Client: A phenylalanine sits just one residue in from the N-terminus of my target, a rubrerythrin diiron-binding domain-containing protein from Candidatus Micrarchaeota, and my helical minibinder lies against it.

The target: MFEEFFGSGSIDVARGIQIAINLEMESIKYYGEKSEEMESKEAAQLLRFIMKEEENHLKQLELLKERFSKKKWINAEKLGKPKGPELYKKDKPPAVREDSGDVAILLGAAKSEREAKEFYEKFAEKIKDEEGRRFFMRLAEFEQSHYELFDGILKASEVRVEGGDLL

The starting binder: DLRERLRELRRLADEIEESGSRDEFERFRRRLERFFDEVIENNDDRQLRRAAYILVMEFSELEERFARQ

Predicted starting complex, target first:
């Protein structure tokens, strides 16, 4: 509920961690659902790869939530390294049909990933501890890598992602 | 339309940041609370739900500003 996220008038790191958990949960559900709706099987598999990365993010964030009560952080290396376009077969993005529902899914995904990146960057700036800041910057790097992956598919399909106005 | 309400709330947040009005902020807070609860409790649009969570963080930044005044 909304009250869970209201505090004493300052951004609480614990609150930010909980928001991050909820964002990752919604991402996992989105990619799981949309991968079943994709016409392109190759693009669907890429959504599932991203979903698995988001599942690890959720796991580490839940662990961070527990450890943060004792003023402990999680090393960013536990999140792994962003892959993004490295997930393409033969380093080549799949093209999807311009007139398919796949385009709408990919446009929405790209917009959402950019928004998540910005959230993680802003939140990281609020964290004084270097390890904590690095952890959330790594999450922002993952979201950027996901954006690049979707953008590459859209460009290969002759569709452009424009600002925040697409959805 | 929930998407239109989201856009309106984002506009209001920008206006409050410029005006610095605590009264506008308190009205915004109540509208945001109602919107957030409706989205999270009654809607399964994943992107709208994500946007709602992000908007709460943006609200927290505004709340922090007014707490320092």
């Amino acid at each position: 509920m909304f009250e869970e996220f209201f505090g004493s008038g300052s951004i609480d790191v614990a609150r930010g961690i909980q928001i991050a958990i909820n964002l990752e949960m919604e991402s996992i559900k989105y990619y799981g659902e949309k991968s079943e709706e994709m016409e392109s099987k190759e693009a669907a598999q890429l959504l599932r790869f991203i979903m698995k990365e988001e599942e690890n993010h959720l796991k580490q964030l839940e662990l961070l939530k527990e450890r943060f009560s004792k003023k402990k952080w999680i090393n960013a290396e536990k999140l792994g390294k962003p892959k993004g376009p490295e997930l393409y077969k033969k380093d080549k993005p799949p093209a999807v049909r311009e007139d398919s529902g796949d385009v709408a899914i990919l446009l929405g995904a790209a917009k959402s990933e950019r928004e998540a990146k910005e959230f993680y960057e802003k939140f990281a700036e609020k964290i004084k501890d270097e390890e904590g800041r690095r952890f959330f910057m790594r999450l922002a790097e993952f979201e950027q890598s996901h954006y690049e992956l979707f953008d590459g598919i859209l460009k290969a399909s002759e569709v452009r992602v424009e600002g925040g106005d697409l959805l | 339309d929930l998407r239109e309400r989201l856009r309106e709330l984002r506009r209001l947040a920008d206006e409050i940041e410029e005006s610095g009005s605590r009264d506008e902020f308190e009205r915004f807070r109540r509208r945001l609370e109602r919107f957030f609860d409706e989205v999270i409790e009654n809607n399964d649009d994943r992107q709208l739900r994500r946007a709602a969570y992000i908007l709460v963080m943006e609200f927290s930044e505004l709340e922090e500003r007014f707490a320092r005044q």

Consultant: That is target Phe2, in a site that also offers Leu23, Tyr30, Phe119 and several charged side chains. All structures and binding effects here are computed, with no assay behind them. Each mutant is compared with the parent sequence, meaning the best binder so far.

Client: What does R10N/F59Y do to the strength of the complex?

Consultant: Nothing notable is predicted, so the parent sequence stays. Binder Asn10 gives up arginine's salt bridge to target Glu115, and Tyr59 keeps target Phe2 but loses Phe6. Neither lost contact seems essential.

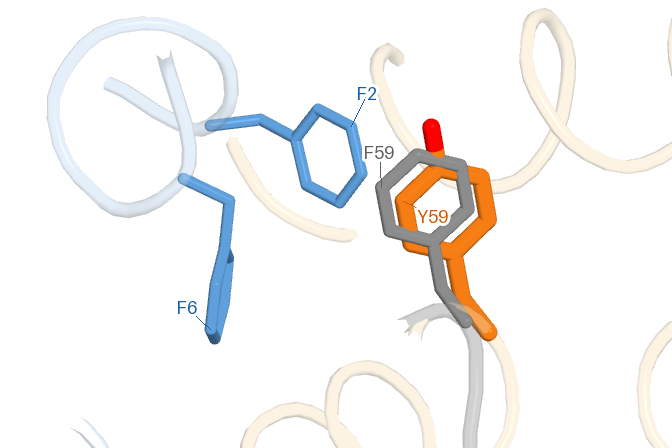
F59Y beside target Phe2 and Phe6, with the old side chain gray, the new one orange and target residues blue. These views use one predicted model apiece and draw its polar contacts as dashes; only those that persist from model to model count as bonds in the text.

Client: Would R10K/I54M be expected to raise or lower binding?

Consultant: Lower it sharply, with no reliable placement left. Binder Ile54 sits against target Leu23 and Glu115. Since position 10 tolerates asparagine, the longer, more flexible methionine is the likelier culprit.

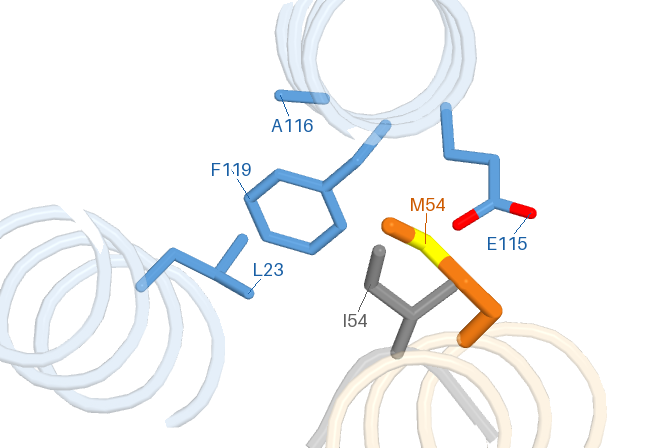
I54M with target Leu23, Glu115 and Phe119.

Client: After E41G/Y53L, does binding go down?

Consultant: Yes, steeply in the prediction, and the docking becomes uncertain. Binder Glu41 touches target Met1, while Tyr53 covers target Phe5, Asn22 and Leu23. Leucine lacks that broad ring, though glycine could also destabilize the second helix.

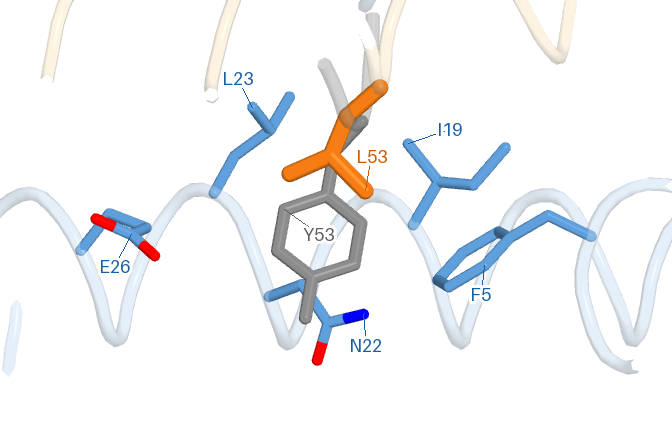
Y53L with target Phe5, Asn22 and Leu23.

Client: With D37P/M57T/S60K/E61K, is binding tightened or loosened?

Consultant: Loosened, by the look of the model. Binder Pro37 cannot keep the hydrogen bond to target Phe2's backbone, and Thr57 loses target Phe123. Lys60 gains backbone hydrogen bonds, but it and Lys61 approach target Arg15 and Lys122 respectively, which may repel them.

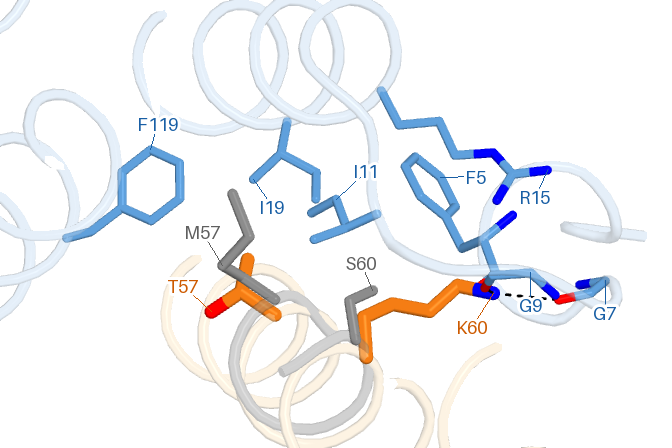
S60K and M57T with target Gly7, Gly9, Arg15 and Phe119.

Client: Is F36M a stronger binder, a weaker one, or no change?

Consultant: A far weaker one, as predicted, with no trustworthy binding geometry. Binder Phe36, on the second helix, nestles among target Met1, Phe2 and Phe5. This lone edit suggests that a flexible hydrophobic chain cannot replace the ring.

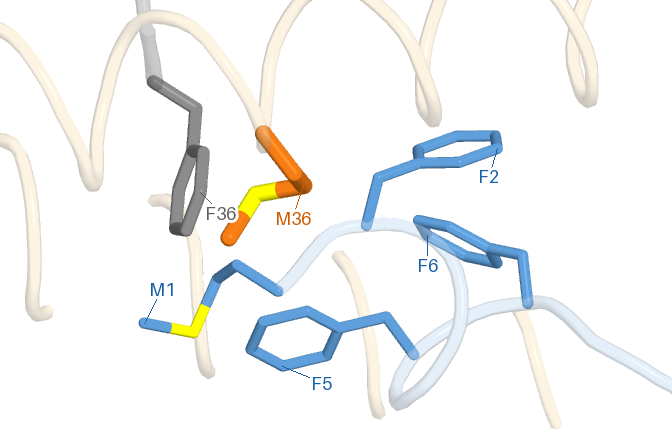
F36M with target Met1, Phe2 and Phe5.

Client: Would you label R46S/Y53G beneficial, detrimental or neutral?

Consultant: Highly detrimental in the model, which cannot settle on a complex. The edits remove binder Arg46's salt bridges to target Glu26 and Glu33, along with Tyr53's ring. Such small replacements probably leave both patches uncovered.

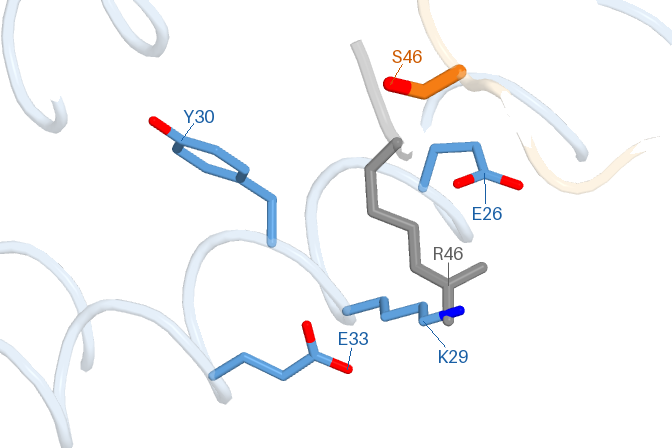
R46S with target Glu26, Tyr30 and Glu33.

Client: How does F36Y/E64K affect the complex's strength?

Consultant: It is predicted to weaken it greatly, leaving the arrangement unresolved. Binder Glu64 contacts only target Ser10. Tyr36 retains the ring, but its hydroxyl may suit the greasy target cluster around Phe2 poorly; the paired edits prevent a firm attribution.

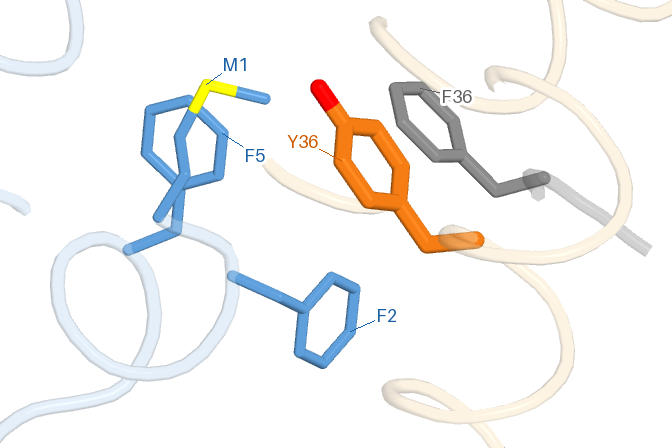
F36Y with target Met1, Phe2 and Phe5.

Client: Should E33F/R46K/I54L/F59M raise or lower binding?

Consultant: Most likely lower it a great deal; no dependable fit emerges. Binder Glu33 and Phe59 lie on target Phe2, Arg46 pairs with target glutamates, and Ile54 meets target Leu23. With so much disturbed together, no single edit can be blamed.

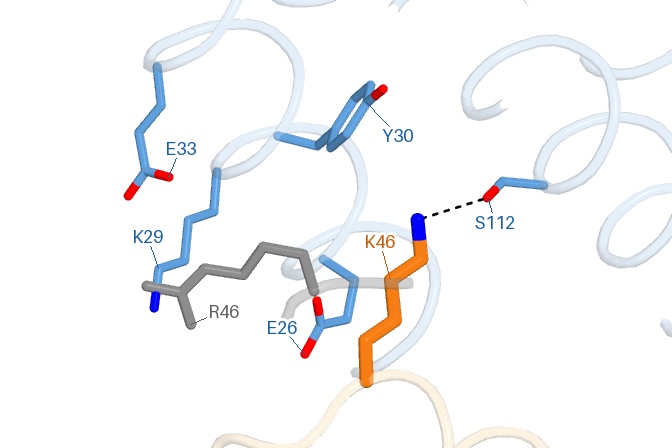
R46K with target Glu26, Lys29 and Glu33.

Client: Does binding drop after M57F?

Consultant: No, predicted binding rises, and this becomes the parent sequence. Binder Phe57, on the third helix, keeps methionine's contacts with target Ile11, Phe119 and Phe123 and adds Lys126. A rigid ring probably fills this aromatic patch better, even though binder Arg50 loses a hydrogen bond to target Ser112's backbone.

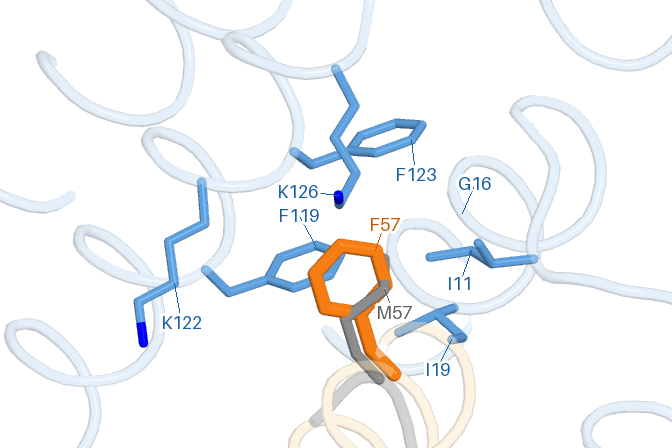
M57F with target Ile11, Phe119, Phe123 and Lys126.

Client: Does Y53K/E61R tighten or loosen binding?

Consultant: It looks much looser in the model, with no credible placement. Binder Tyr53's ring on target Phe5 and Asn22 gives way to a charged chain, and Glu61's salt bridge partner, target Lys126, would now face a like charge. Either could hurt.

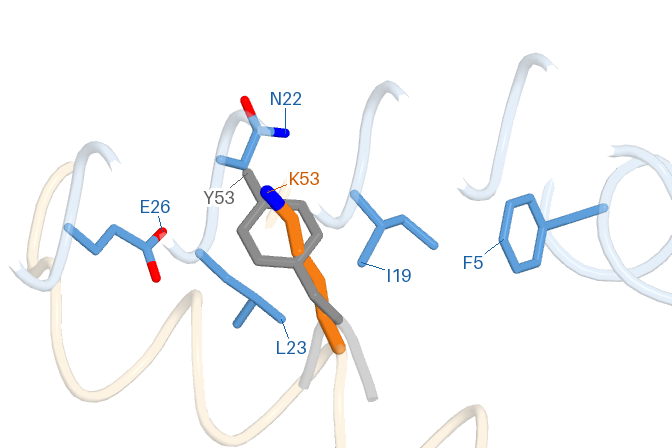
Y53K with target Phe5, Asn22 and Leu23.

Client: Where does R50Q/I54L fall: stronger, weaker or unchanged?

Consultant: Stronger, by prediction, and both edits join the parent sequence. Binder Gln50 leaves target Glu26 and hydrogen-bonds to Ser112's backbone. Leu54 keeps target Leu23 and trades Glu115 for Phe119, a more natural hydrophobic partner. Their separate contributions are unknown.

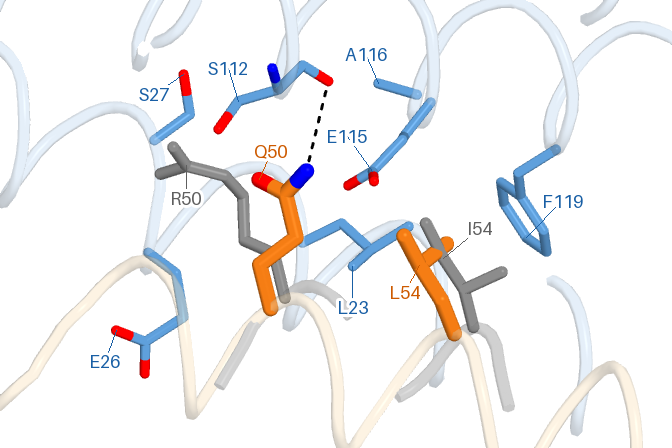
R50Q and I54L with target Leu23, Ser112 and Phe119.

Client: Is F36M/R46L/Q47R/L54A beneficial, detrimental or neutral?

Consultant: Severely detrimental, as computed, and the binder's position becomes doubtful. F36M already does that alone. The mutant also removes binder Arg46's salt bridges, Gln47 with its hydrogen bonds to target Gly108 and Ser112, and Leu54's bulk against target Leu23 and Phe119.

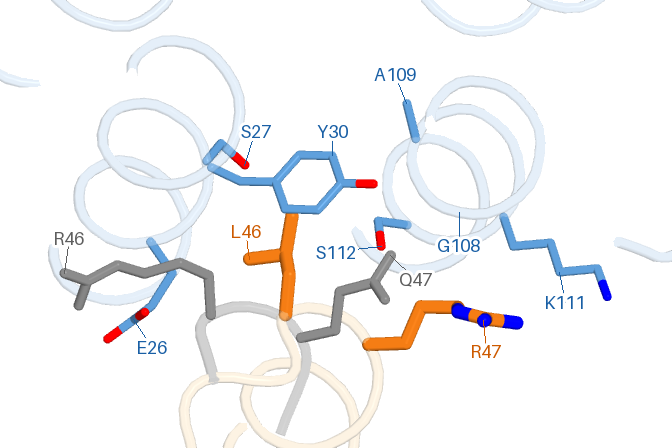
Q47R and R46L with target Glu26, Tyr30, Gly108 and Ser112.

Client: What does L6A/E33Q do to the complex?

Consultant: It is expected to strengthen it, so both edits carry forward. Binder Gln33 stays on target Phe2 and replaces a like-charge encounter with target Glu3 by a hydrogen bond. That relief is a plausible cause, though Ala6, which just grazes target Leu167, may contribute.

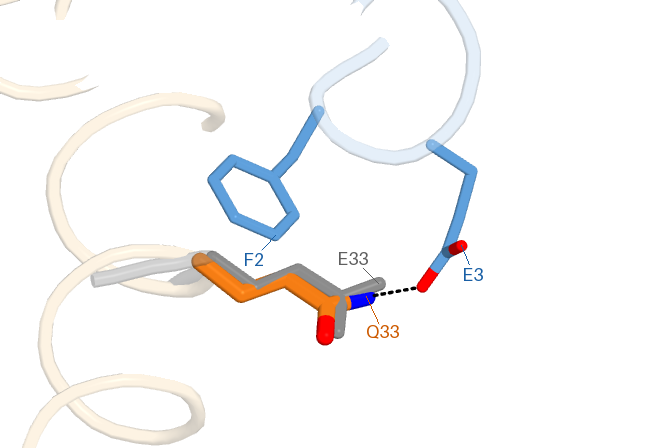
E33Q with target Phe2 and Glu3.

Client: Would D37N/L48H/Y53F/L54A push binding up or down?

Consultant: Far down, most likely. Binder Phe53 keeps tyrosine's contacts and His48 settles on target Leu167, but Asn37 loses the hydrogen bond to target Phe2. Ala54 hardly reaches target Leu23 and loses Glu115 and Phe119, probably leaving a hollow.

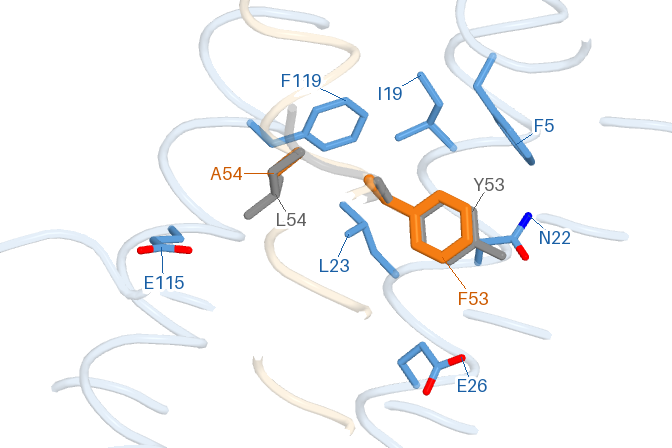
Y53F and L54A with target Phe5, Leu23 and Phe119.

Client: Does binding fall with I40E/A51S/F59A/E63S?

Consultant: Yes, predicted binding falls heavily. Binder Glu40 puts a charge against target Met1, Ser51 loses a faint contact with target Leu167, and Ala59 loses target Phe2. Ser63's new hydrogen bond to target Gly9 apparently cannot offset the reduced hydrophobic cover.

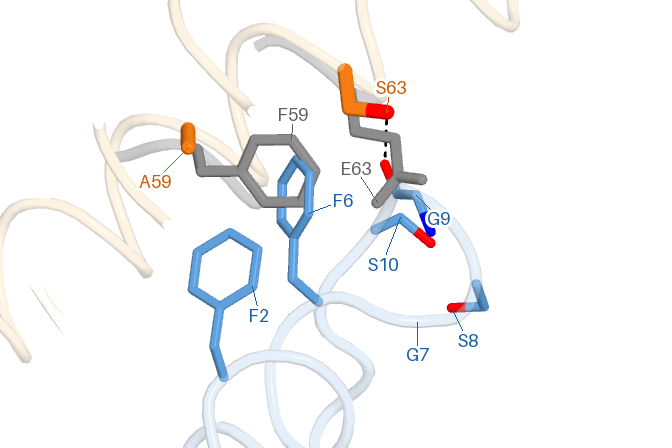
E63S and F59A with target Phe2, Phe6 and Gly9.

Client: Is binding tighter or looser with D23E/S60I?

Consultant: Tighter, the model suggests, and this is the new parent sequence. Binder Ile60 lies against target Arg15, whereas serine touched Phe6 and Ile11; it may cover arginine's nonpolar stem. Binder position 23 makes no lasting target contact, but glutamate could stabilize its helix.

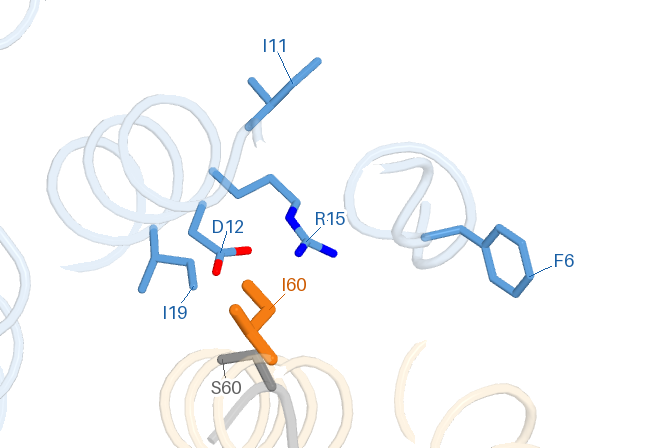
S60I with target Phe6, Ile11 and Arg15.

Client: Which bin takes Q33G/F59W: stronger, weaker or no change?

Consultant: Weaker, according to the prediction. Binder Gly33 scarcely reaches target Phe2, and Trp59 shifts from Phe2 to Phe6. Uncovering Phe2 may be the cost, or glycine may loosen the helix.

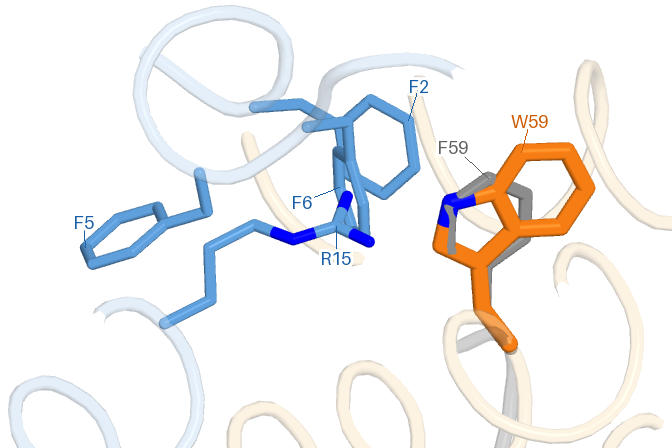
F59W with target Phe2, Phe5 and Phe6.

Client: Which label fits R46Y/A51L: beneficial, detrimental or neutral?

Consultant: Neutral in the model, so neither edit is kept. Binder Tyr46 exchanges arginine's salt bridges for packing against target Glu26, Ser27, Tyr30 and Ser112, while Leu51 loses target Leu167. Those salt bridges appear replaceable.

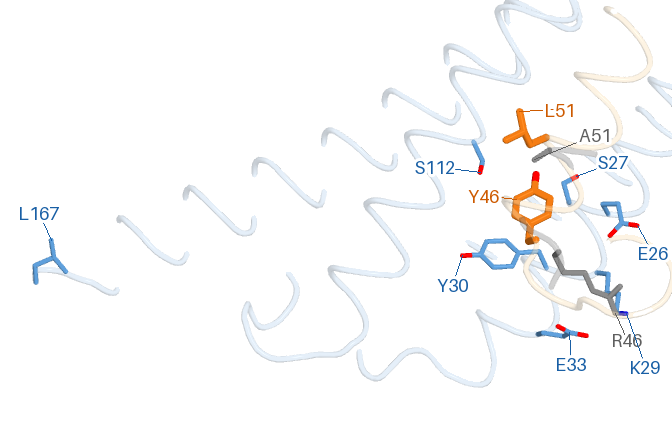
R46Y and A51L with target Glu26, Tyr30, Ser112 and Leu167.

Client: What happens to the complex's strength with R46F/Q47F/Y53F/R68S?

Consultant: It is predicted to increase, and all these edits are kept. Binder Phe46 and Phe47 both meet target Tyr30, replacing salt bridges and hydrogen bonds with ring packing. Phe53 keeps target Phe5, Asn22 and Leu23 and swaps Glu26 for Phe2; position 68 stays off the interface. The added aromatic packing may explain the gain, but no edit is isolated.

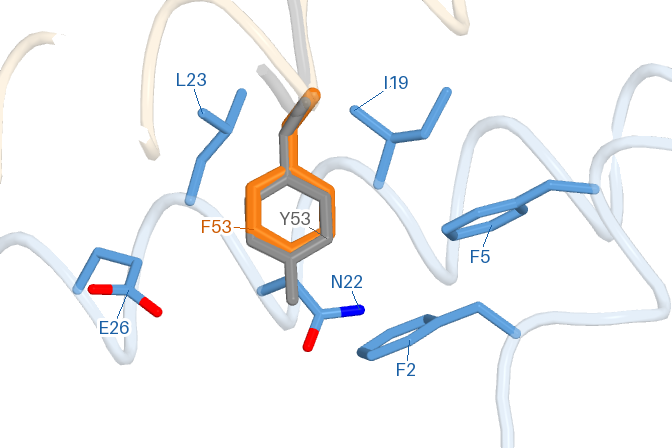
Y53F with target Phe2, Phe5, Asn22 and Leu23.

Client: Which design is best overall?

Consultant: That last mutant, which has a confidently modelled interface and far better predicted binding than the start.

Its sequence: DLRERARELRRLADEIEESGSREEFERFRRRLQRFFDEVIENNDDFFLRQAAFLLVFEFIELEERFASQ

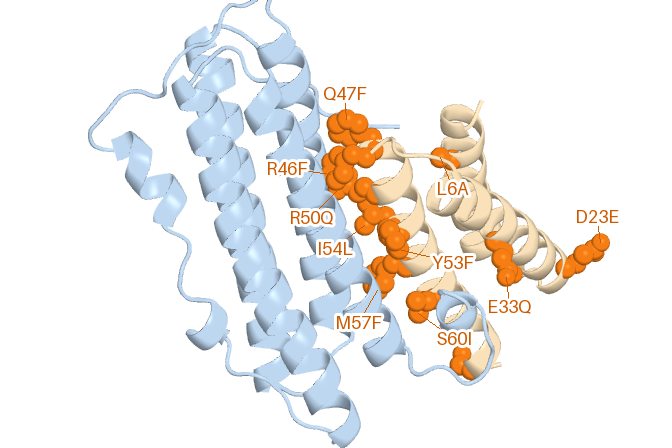
The whole final complex, target pale blue and binder pale orange, with side chains that differ from the start as orange spheres.

Client: So what does this target want from a binder?

Consultant: The predictions favor aromatic and hydrophobic cover from the binder's second and third helices. The clearest evidence is for Phe36 against target Phe2, Phe5 and Phe6, and Phe57 against target Phe119 and Phe123, since both positions have single-edit comparisons.

Grouped edits support a ring at binder position 53 over target Phe5 and Leu23, leucine at 54 by target Leu23 and Phe119, rings at 46 and 47 around target Tyr30, and isoleucine at 60 by target Arg15. Glutamine seems to suit 50, bonding to target Ser112, and 33, where glutamate sits near target Glu3.

The predictions discourage replacing Phe36 and, less certainly, losing the ring at 53, shrinking 54, putting glycine in the second helix, or placing positive charges at 60 and 61 near the target's own.